Mutations in a nanobody directed at a Meloidogyne ubiquitin-like domain

The target is a ubiquitin-like domain-containing protein from Meloidogyne, the root-knot nematodes; the sequence used may be only one domain of it.

Target sequence: MPTIELRTITQQSFELEVENSETILQLKQKIAENKGGKDFPVDGQKLIYNGKVLEDNKTIGEVNVAAGKFIVVMVVKKAAPKASVTEATTTSEEKKIYYSRSKKRGDTNK

Starting nanobody: QVQLVESGGGSVQAGGSLRLSCAASGKLSSNMLVGWFRQAPGKEREGVAALYIKYGLIYYADSVKGRFTVSLDNAKNTVYLQMNSLKPEDTALYYCAADDLSDQGPGNGPGWSYWGQGTQVTVSA

Predicted starting complex, target first:
């Protein structure tokens, strides 16, 4: 049974036993069980490998995490609009080009 | 390699605002995760905010949600942390950090390969 190393963006590392046939969604469910669903809600998890956000319907075998590599777990607010992307290309103008709207995130109650 | 230099720290009264800047010497490629950590005396270092540039994904610690905003100015290669409604509990040494998520293996530790020297923020009651 393969073991996947995961790292949170808050510098925590942990390992989970998985099957290659399991999906990324199932992996997110295991993460929530291991780290707590309040802090790691499934619908807020973004899993990143090799610079790419992993899709829920891919299998662990399809991702094919190489030995010594890890998956990054990032917890974000669900439904962050495009207003949370990087901007400031025309900052300090009277135009209301705002910085990230991340503080205007959706609802944190699940 | 990327070198990070923070600025903008200082002393402010509770309720005030500060904006921290983190100038990067190397290009911040789209595959970079950038962010801010802080450490108060006698406490463990904690993550404050992070931005994954390629996807625009943003994380905030619960303690700063709604008060702090992380952003990136691509033209200046600079990451910002806007801190509003500051509280004495926000007093800490603030670090800018970055990690290249396209290569998650040469990391020998828990990640975050690049760190600045830190800038002090002091919030008086």
């Amino acid at each position: 049974m393969p073991t996947i190393e995961l790292r949170t963006i808050t510098q925590q590392s942990f390992e989970l036993e998985v099957e290659n046939s399991e999906t990324i969604l199932q992996l997110k469910q295991k993460i929530a069980e291991n780290k707590g669903g309040k802090d790691f809600p499934v619908d807020g998890q973004k899993l990143i490998y090799n610079g790419k956000v992993l899709e829920d319907n891919k299998t662990i075998g399809e991702v094919n995490v190489a030995a010594g590599k890890f998956i990054v777990v990032m917890v974000v607010k669900k439904a962050a609009p495009k207003a949370s992307v990087t901007e400031a290309t025309t900052t300090s103008e009277e135009k209301k080009i705002y910085y990230s709207r991340s503080k205007k995130r959706g609802d944190t109650n699940k | 390699q990327v070198q990070l230099v923070e600025s903008g720290g200082g002393s402010v009264q509770a309720g005030g605002s500060l904006r921290l800047s983190c100038a990067a010497s190397g290009k911040l490629s789209s595959n970079m995760l950038v962010g801010w950590f802080r450490q108060a005396p006698g406490k463990e270092r904690e993550g404050v905010a992070a931005l994954y540039i390629k996807y625009g994904l943003i994380y905030y610690a619960d303690s700063v949600k709604g008060r702090f905003t992380v952003s990136l100015d691509n033209a200046k290669n600079t990451v910002y942390l806007q801190m509003n409604s500051l509280k004495p509990e926000d007093t800490a040494l603030y670090y800018c950090a970055a990690d290249d998520l396209s290569d998650q293996g040469p990391g020998n530790g828990p990640g975050w390969s690049y760190w600045g020297q830190g800038t002090q923020v002091t919030v008086s009651a």

The site spans strands bearing target Arg7, Gln11, Lys46, Ile48, Val72 and Met74, together with loops that include Ile9, Asn50 to Val53, and Gly68 to Phe70. The 125-residue nanobody meets it with all three complementarity-determining regions (CDRs) and some framework. Numbering is sequential along each chain, with no antibody scheme. All structures and binding effects here are computed estimates, still to be tested by experiment. Each variant is made from, and compared with, the best design so far, called the baseline.

1. D99L, L101T and P106R in CDR3 are together computed to be favorable. Leu99 brings a nonpolar side chain to the edge of target Val72, where aspartate had no steady contact. Thr101 keeps leucine's packing on target Ile48 and backbone bond to Gly51, and extends that bonding to Asn50. Arg106 sits near the like-charged target Lys69, while binder Gln104 gains a backbone bond with target Phe70. Better backbone pairing may explain the gain, though no single mutation can be credited. All three enter the baseline.

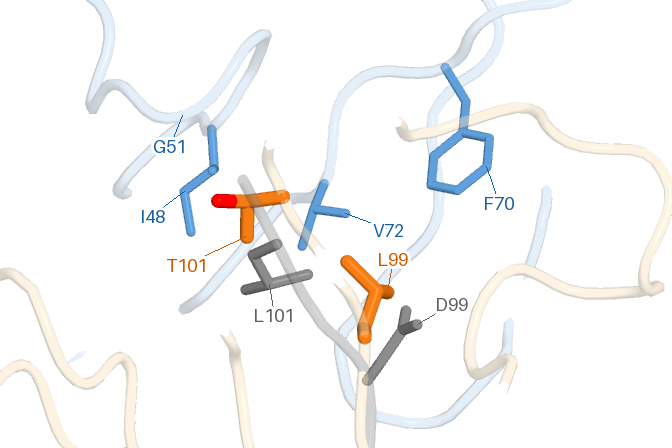
L101T and D99L near target Ile48, Gly51, Phe70 and Val72, with old side chains gray, new ones orange and target residues blue. Each close-up shows one of several predicted models, with close polar atoms joined by dashes; some don't hold up in repeat predictions, and the text doesn't count them.

2. With L33S in CDR1 and L57F and Y59H in CDR2, predicted binding is much weaker, and the complex cannot be modelled reliably. The original side chains cover target Ile9, Thr10, Lys46, Met74 and Val76. Making two of them smaller and more polar while enlarging the third plausibly spoils this largely hydrophobic fit.

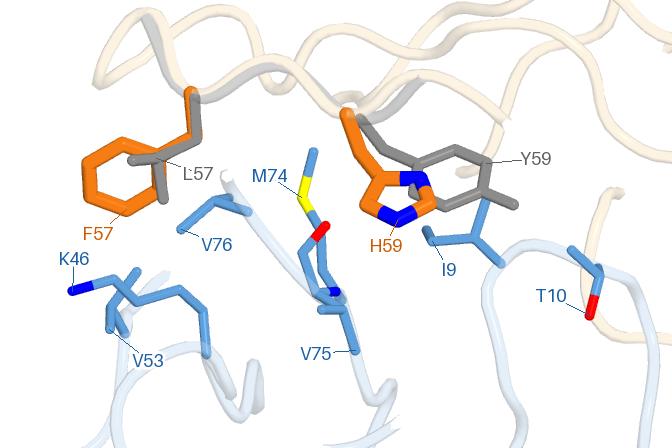
L57F and Y59H laid onto the earlier pose, near target Ile9, Lys46, Met74 and Val76.

3. Y55F in CDR2 is predicted to be harmful. The ring still rests on target Lys52 and Val53, but without its hydroxyl it cannot hydrogen-bond to the Val53 backbone. That bond appears to matter, and a bond gained between binder Arg45 and target Gln11 does not compensate.

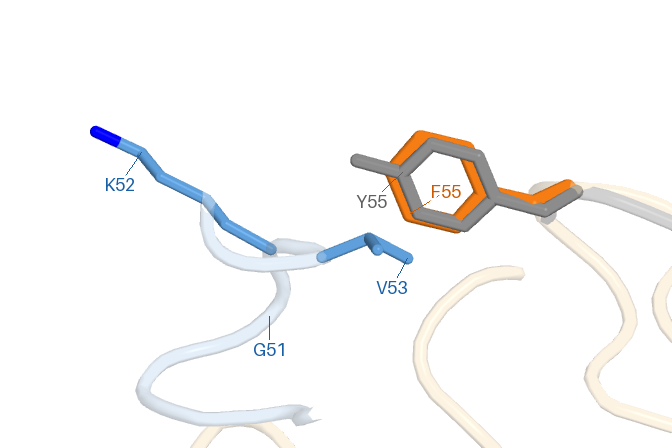
Y55F beside target Gly51, Lys52 and Val53.

4. S102F in CDR3 leaves predicted binding about the same. Phenylalanine lies against target Asn50 and Gly51, which serine only grazes, while binder Leu33 moves from target Met74 to Ile48. This polar turn seems to offer little reward for a ring, and the baseline stands.

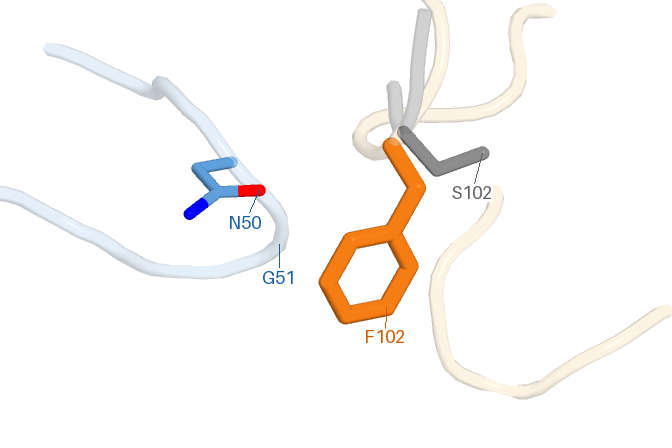
S102F beside target Asn50 and Gly51.

5. The pair L57W and Y59I is computed to be strongly unfavorable. Trp57 adds target Val53 to leucine's contacts, and Ile59 trades target Thr10 for Val76. However, the pose shifts: binder Tyr52 loses its hold on target Gly51 and Val53, and binder Tyr55 leaves target Lys52. The bulky indole may displace CDR2, although the mutations are not separated.

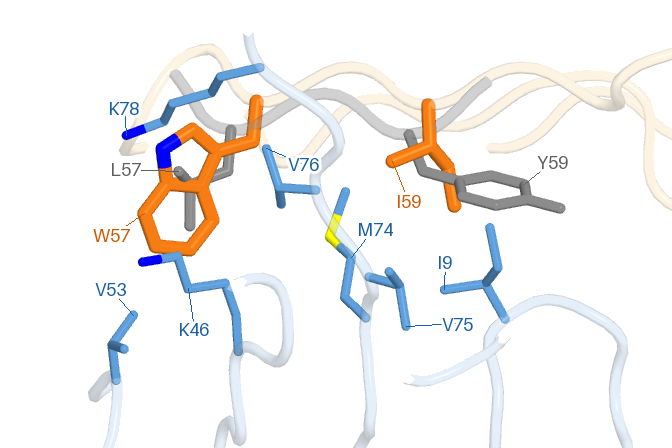
L57W and Y59I near target Ile9, Lys46, Val53, Met74 and Val76.

6. G111T in CDR3 is predicted to be helpful. Glycine only skims target Arg7 and Phe70, whereas threonine packs against both and hydrogen-bonds to Arg7. Its methyl and hydroxyl probably suit a spot where an aromatic ring adjoins a charged side chain. Thr111 joins the baseline.

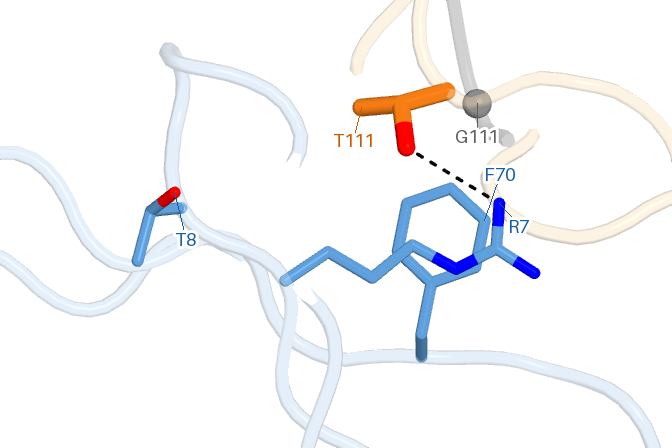
G111T with target Arg7, Thr8 and Phe70.

7. Y52F in CDR2 is predicted to be harmless, though it brings no gain and is not kept. The pose shifts and the hydrogen bond to the target Gly51 backbone disappears, but the ring stays on target Ile48, Val53 and Met74. Unlike at binder position 55, the hydroxyl seems dispensable.

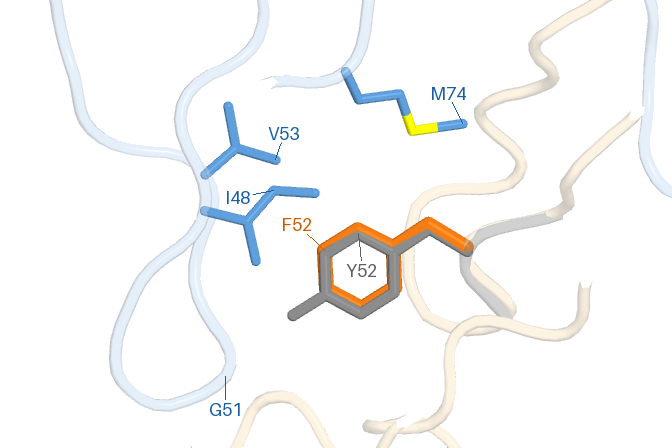
Y52F with target Ile48, Gly51, Val53 and Met74, the old binder laid onto the new pose.

8. For K54Y with Y55L, predicted binding is far weaker. Binder Lys54 bonds to the target Gly51 backbone, but its replacement finds no stable partner. Leu55 retains only target Val53 packing, losing the backbone bond and the Lys52 contact. The pose shifts, perhaps because this part of CDR2 has lost its polar anchors.

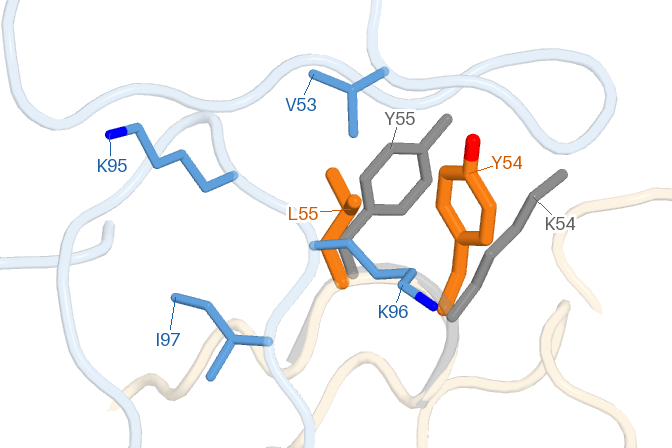
Y55L and K54Y with target Val53, Lys95, Lys96 and Ile97, the old binder laid onto the new pose.

9. Y55L combined with S102G is computed to be unfavorable. In a shifted pose, Leu55 again keeps only its packing on target Val53, while Gly102 brushes target Asn50 and Gly51 as serine does. Loss of the tyrosine is the likelier cause, given variant 3.

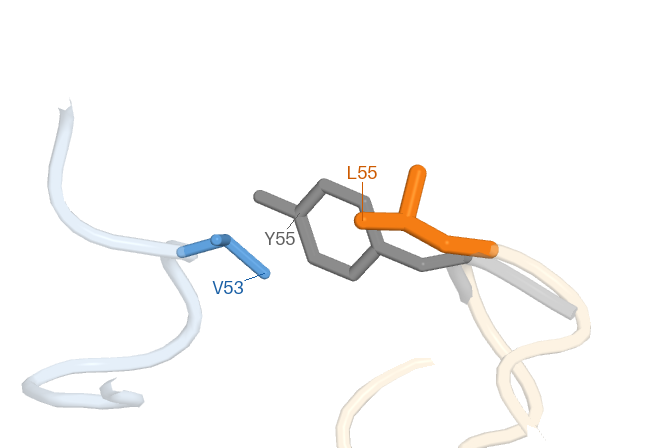
Y55L beside target Val53, the old binder laid onto the new pose.

10. Y55W gives weaker predicted binding. Tryptophan packs on target Val53 but neither bonds to its backbone nor rests on Lys52, and binder Lys54 loses its bond to target Gly51. A larger ring apparently cannot stand in for a well-placed hydroxyl.

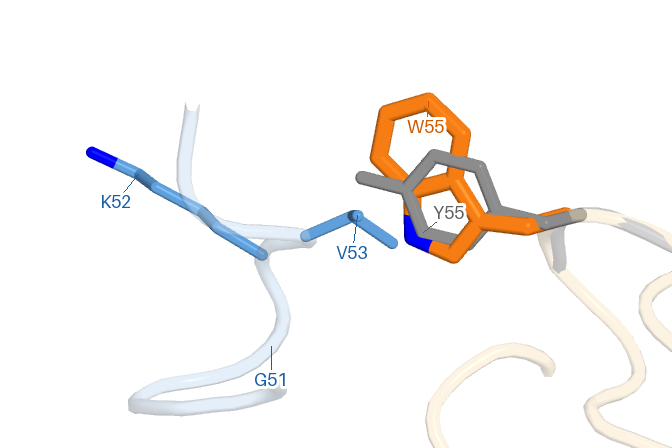
Y55W near target Gly51, Lys52 and Val53, the old binder laid onto the new pose.

11. Y59H, P110S and W112V together are predicted to be very harmful. The pose shifts, with His59 leaving target Thr10 and bonding to the Val75 backbone, and the Ser110 backbone bonding to target Arg7. In CDR3, Val112 hardly reaches target Gln11, whereas tryptophan packs on Ile9 and Gln11 and bonds to the Ile9 backbone. Losing that indole is a plausible main cause, though it is not tested alone.

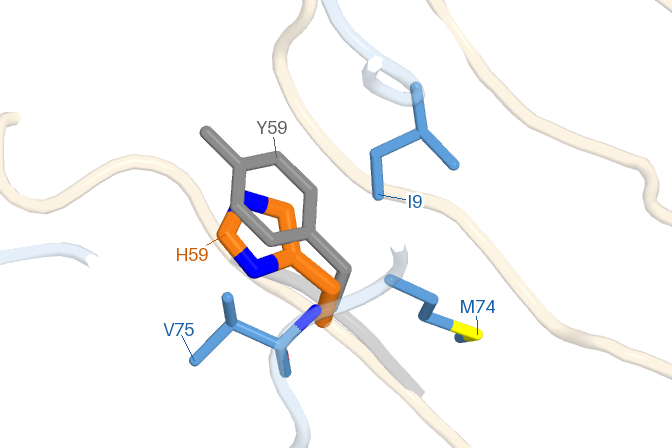
Y59H near target Ile9, Met74 and Val75, the old binder laid onto the new pose.

12. Y59R makes little difference to predicted binding. Arginine keeps tyrosine's contact with target Ile9 but not with Thr10 or Met74. Other contacts also lapse, including the bond from binder Thr111 to target Arg7, so the contacts do not explain the tolerance. The baseline retains Tyr59.

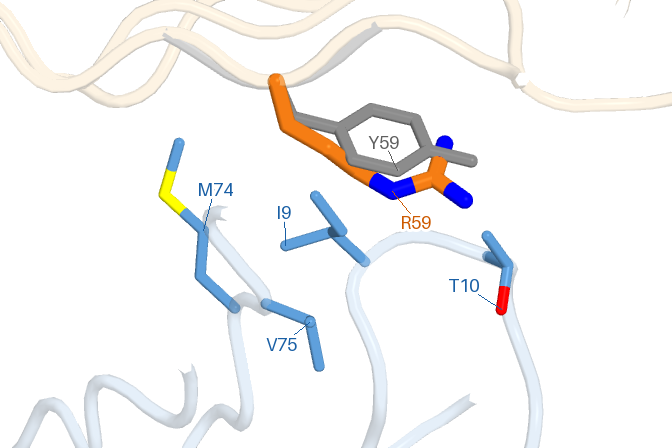
Y59R near target Ile9, Thr10, Met74 and Val75, the old binder laid onto the new pose.

13. With L33I and S102L, predicted binding is stronger. The pose shifts, and Ile33 exchanges leucine's packing on target Met74 for light contact with Ile9, Ile48 and Val72. Leu102, like serine, only grazes target Asn50 and Gly51. These slight contacts do not clearly account for the gain or assign it to either mutation. Both are carried forward.

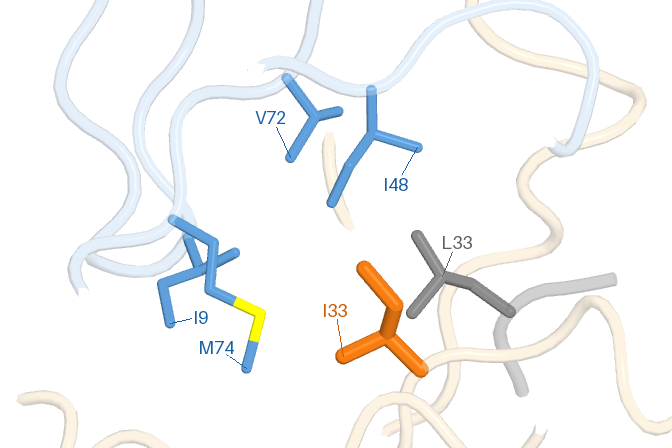
L33I among target Ile9, Ile48, Val72 and Met74.

14. A50M, T101V and G109I are jointly computed to be highly unfavorable. Met50 in CDR2 packs on target Ile9, which alanine only skims. Val101 stays on target Ile48 but loses the backbone bonds to Asn50 and Gly51, and Ile109 loses glycine's backbone bond to target Arg7. Binder Gln104 also gives up its bonds to target Ile48 and Phe70, and binder Leu99 leaves target Val72. The added nonpolar groups seem to cost CDR3 its backbone pairing.

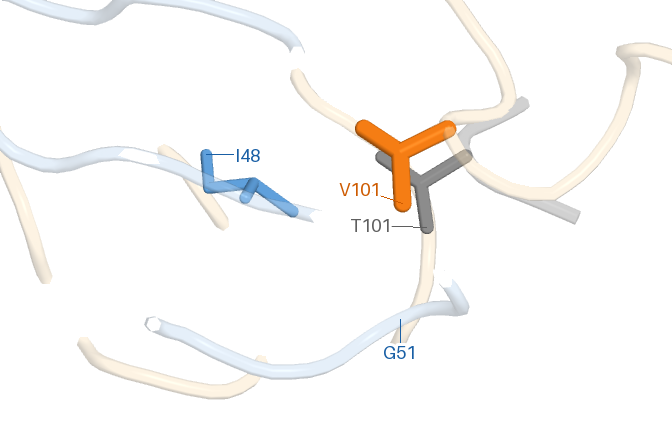
T101V with target Ile48 and Gly51, the old binder laid onto the new pose.

15. G109N is computed to be roughly neutral and is not adopted. Although the pose shifts, asparagine preserves the backbone bond to target Arg7. Asparagine can take up some backbone shapes that favor glycine and disfavor isoleucine, which may explain why the bond survives here.

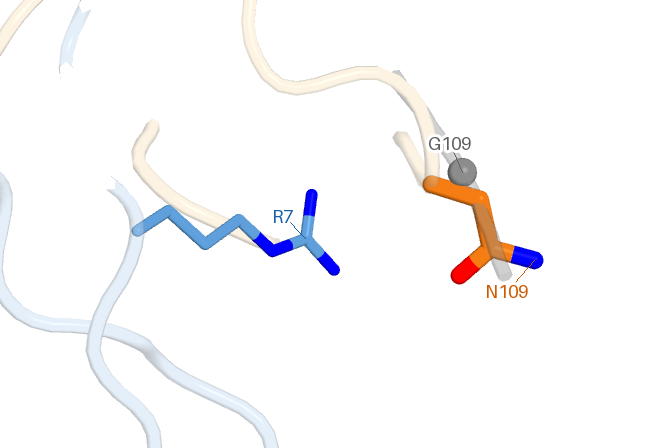
G109N beside target Arg7.

16. The combination of L57I, T101A and L102A is predicted to be harmful. Ile57 no longer reaches target Val76, and Ala101 loses target Ile48 packing and the Asn50 backbone bond. Ala102 remains peripheral. In the shifted pose, binder Leu99 leaves target Val72, and binder Gln104 loses its backbone pairing with target Phe70 while bonding to Lys69. Thinner cover of the hydrophobic face is a likely contributor.

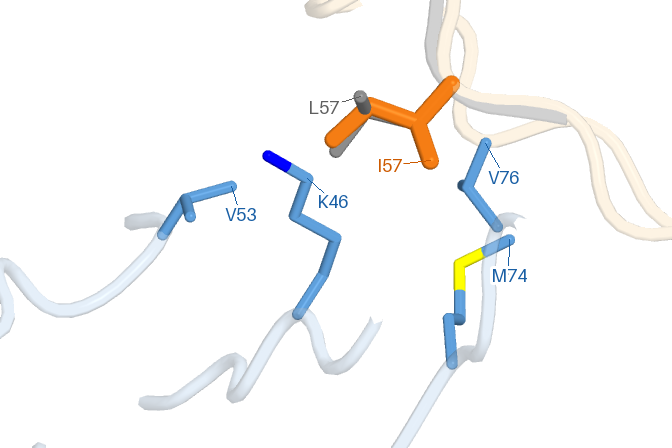
L57I near target Lys46, Val53, Met74 and Val76, the old binder laid onto the new pose.

17. A50V is computed to be unfavorable. Valine packs on target Ile9, where alanine lightly meets Ile9 and Met74. The pose shifts, and binder Asp62 moves away from the like-charged target Asp39. Neither contact change explains the loss; there may simply be little room here, which would also fit variant 14.

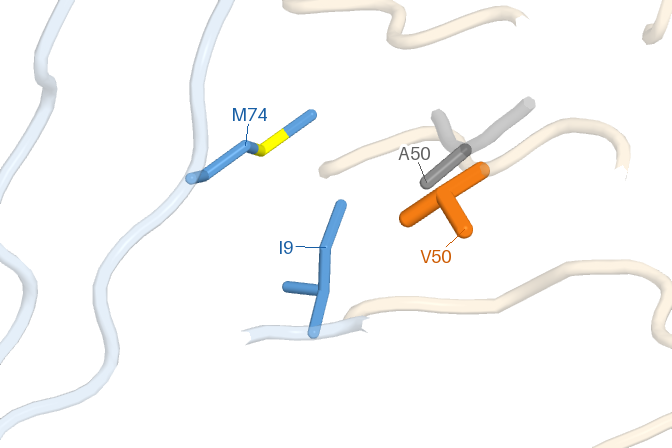
A50V near target Ile9 and Met74.

18. R106N leaves predicted binding essentially unchanged. The pose shifts, but both side chains merely brush target Gly68, suggesting that the charge contributes little. Arg106 stays in the baseline.

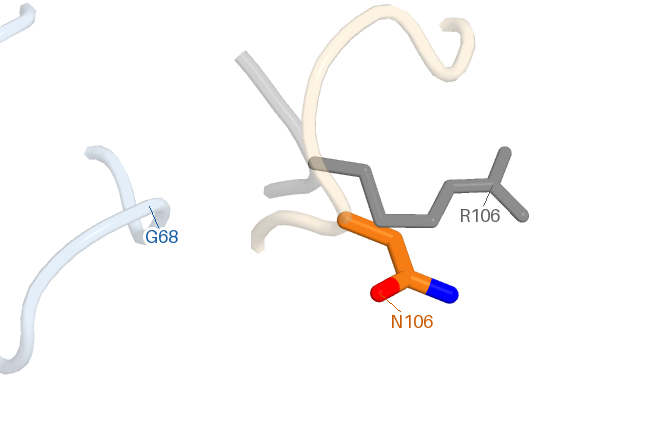
R106N beside target Gly68.

19. With Y52I and G105E, predicted binding is much weaker. Ile52 keeps target Ile48 and Met74 but loses Val53 and the Gly51 bond. In CDR3, Glu105 replaces glycine's backbone bond to target Lys69 with a salt bridge, and binder Arg106 pairs with target Glu5. Meanwhile the pose shifts and binder Leu57 leaves target Met74 and Val76. The new charge pairs apparently cannot offset the lost packing.

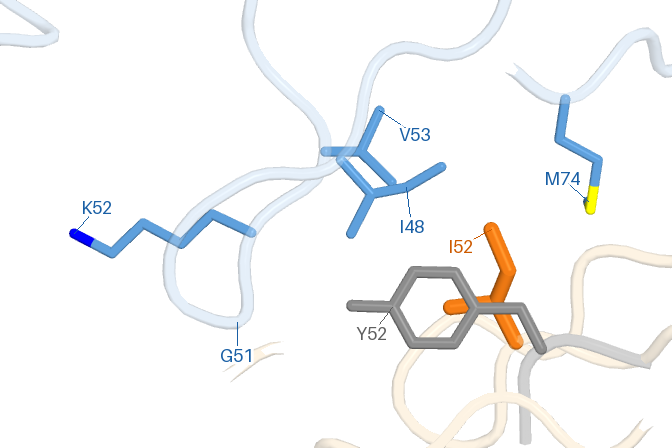
Y52I with target Ile48, Gly51, Lys52, Val53 and Met74.

The best design overall is variant 13, which carries L33I, D99L, L101T, S102L, P106R and G111T. Its predicted binding is far stronger than that of the starting nanobody, and its interface is modelled with confidence.

Final sequence: QVQLVESGGGSVQAGGSLRLSCAASGKLSSNMIVGWFRQAPGKEREGVAALYIKYGLIYYADSVKGRFTVSLDNAKNTVYLQMNSLKPEDTALYYCAALDTLDQGRGNGPTWSYWGQGTQVTVSA

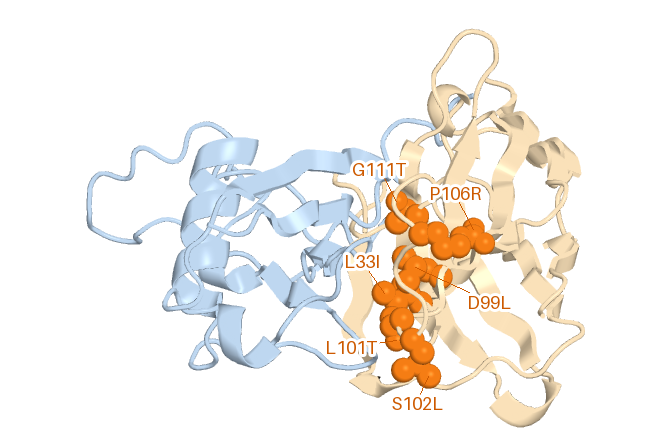
The final complex, with the target pale blue, the binder pale orange and side chains that differ from the start as orange spheres.

The predictions favor a binder that covers the target's hydrophobic face and hydrogen-bonds to the backbone around it. In CDR2, this means an aromatic ring at position 52 over target Ile48, Val53 and Met74, and tyrosine at 55 to bond with the target Val53 backbone. Binder Lys54 on target Gly51 and binder Leu57 on target Lys46, Met74 and Val76 also look worth keeping, although they are changed only in combinations.

In CDR3, a small side chain with both polar and nonpolar character, threonine, is favored at 111 against target Arg7 and Phe70. The best model also places binder Leu99 on target Val72, binder Thr101 on target Ile48, and binder Trp112 on target Ile9 and Gln11. It preserves backbone bonding from binder positions 101, 104, 105, 107 and 109. Binder positions 59, 102, 106 and 109 each tolerate at least one quite different side chain.

The predictions argue against enlarging binder Ala50, replacing binder Tyr55, or accepting extra packing and salt bridges that come with a displaced CDR2 or broken CDR3 backbone bonds.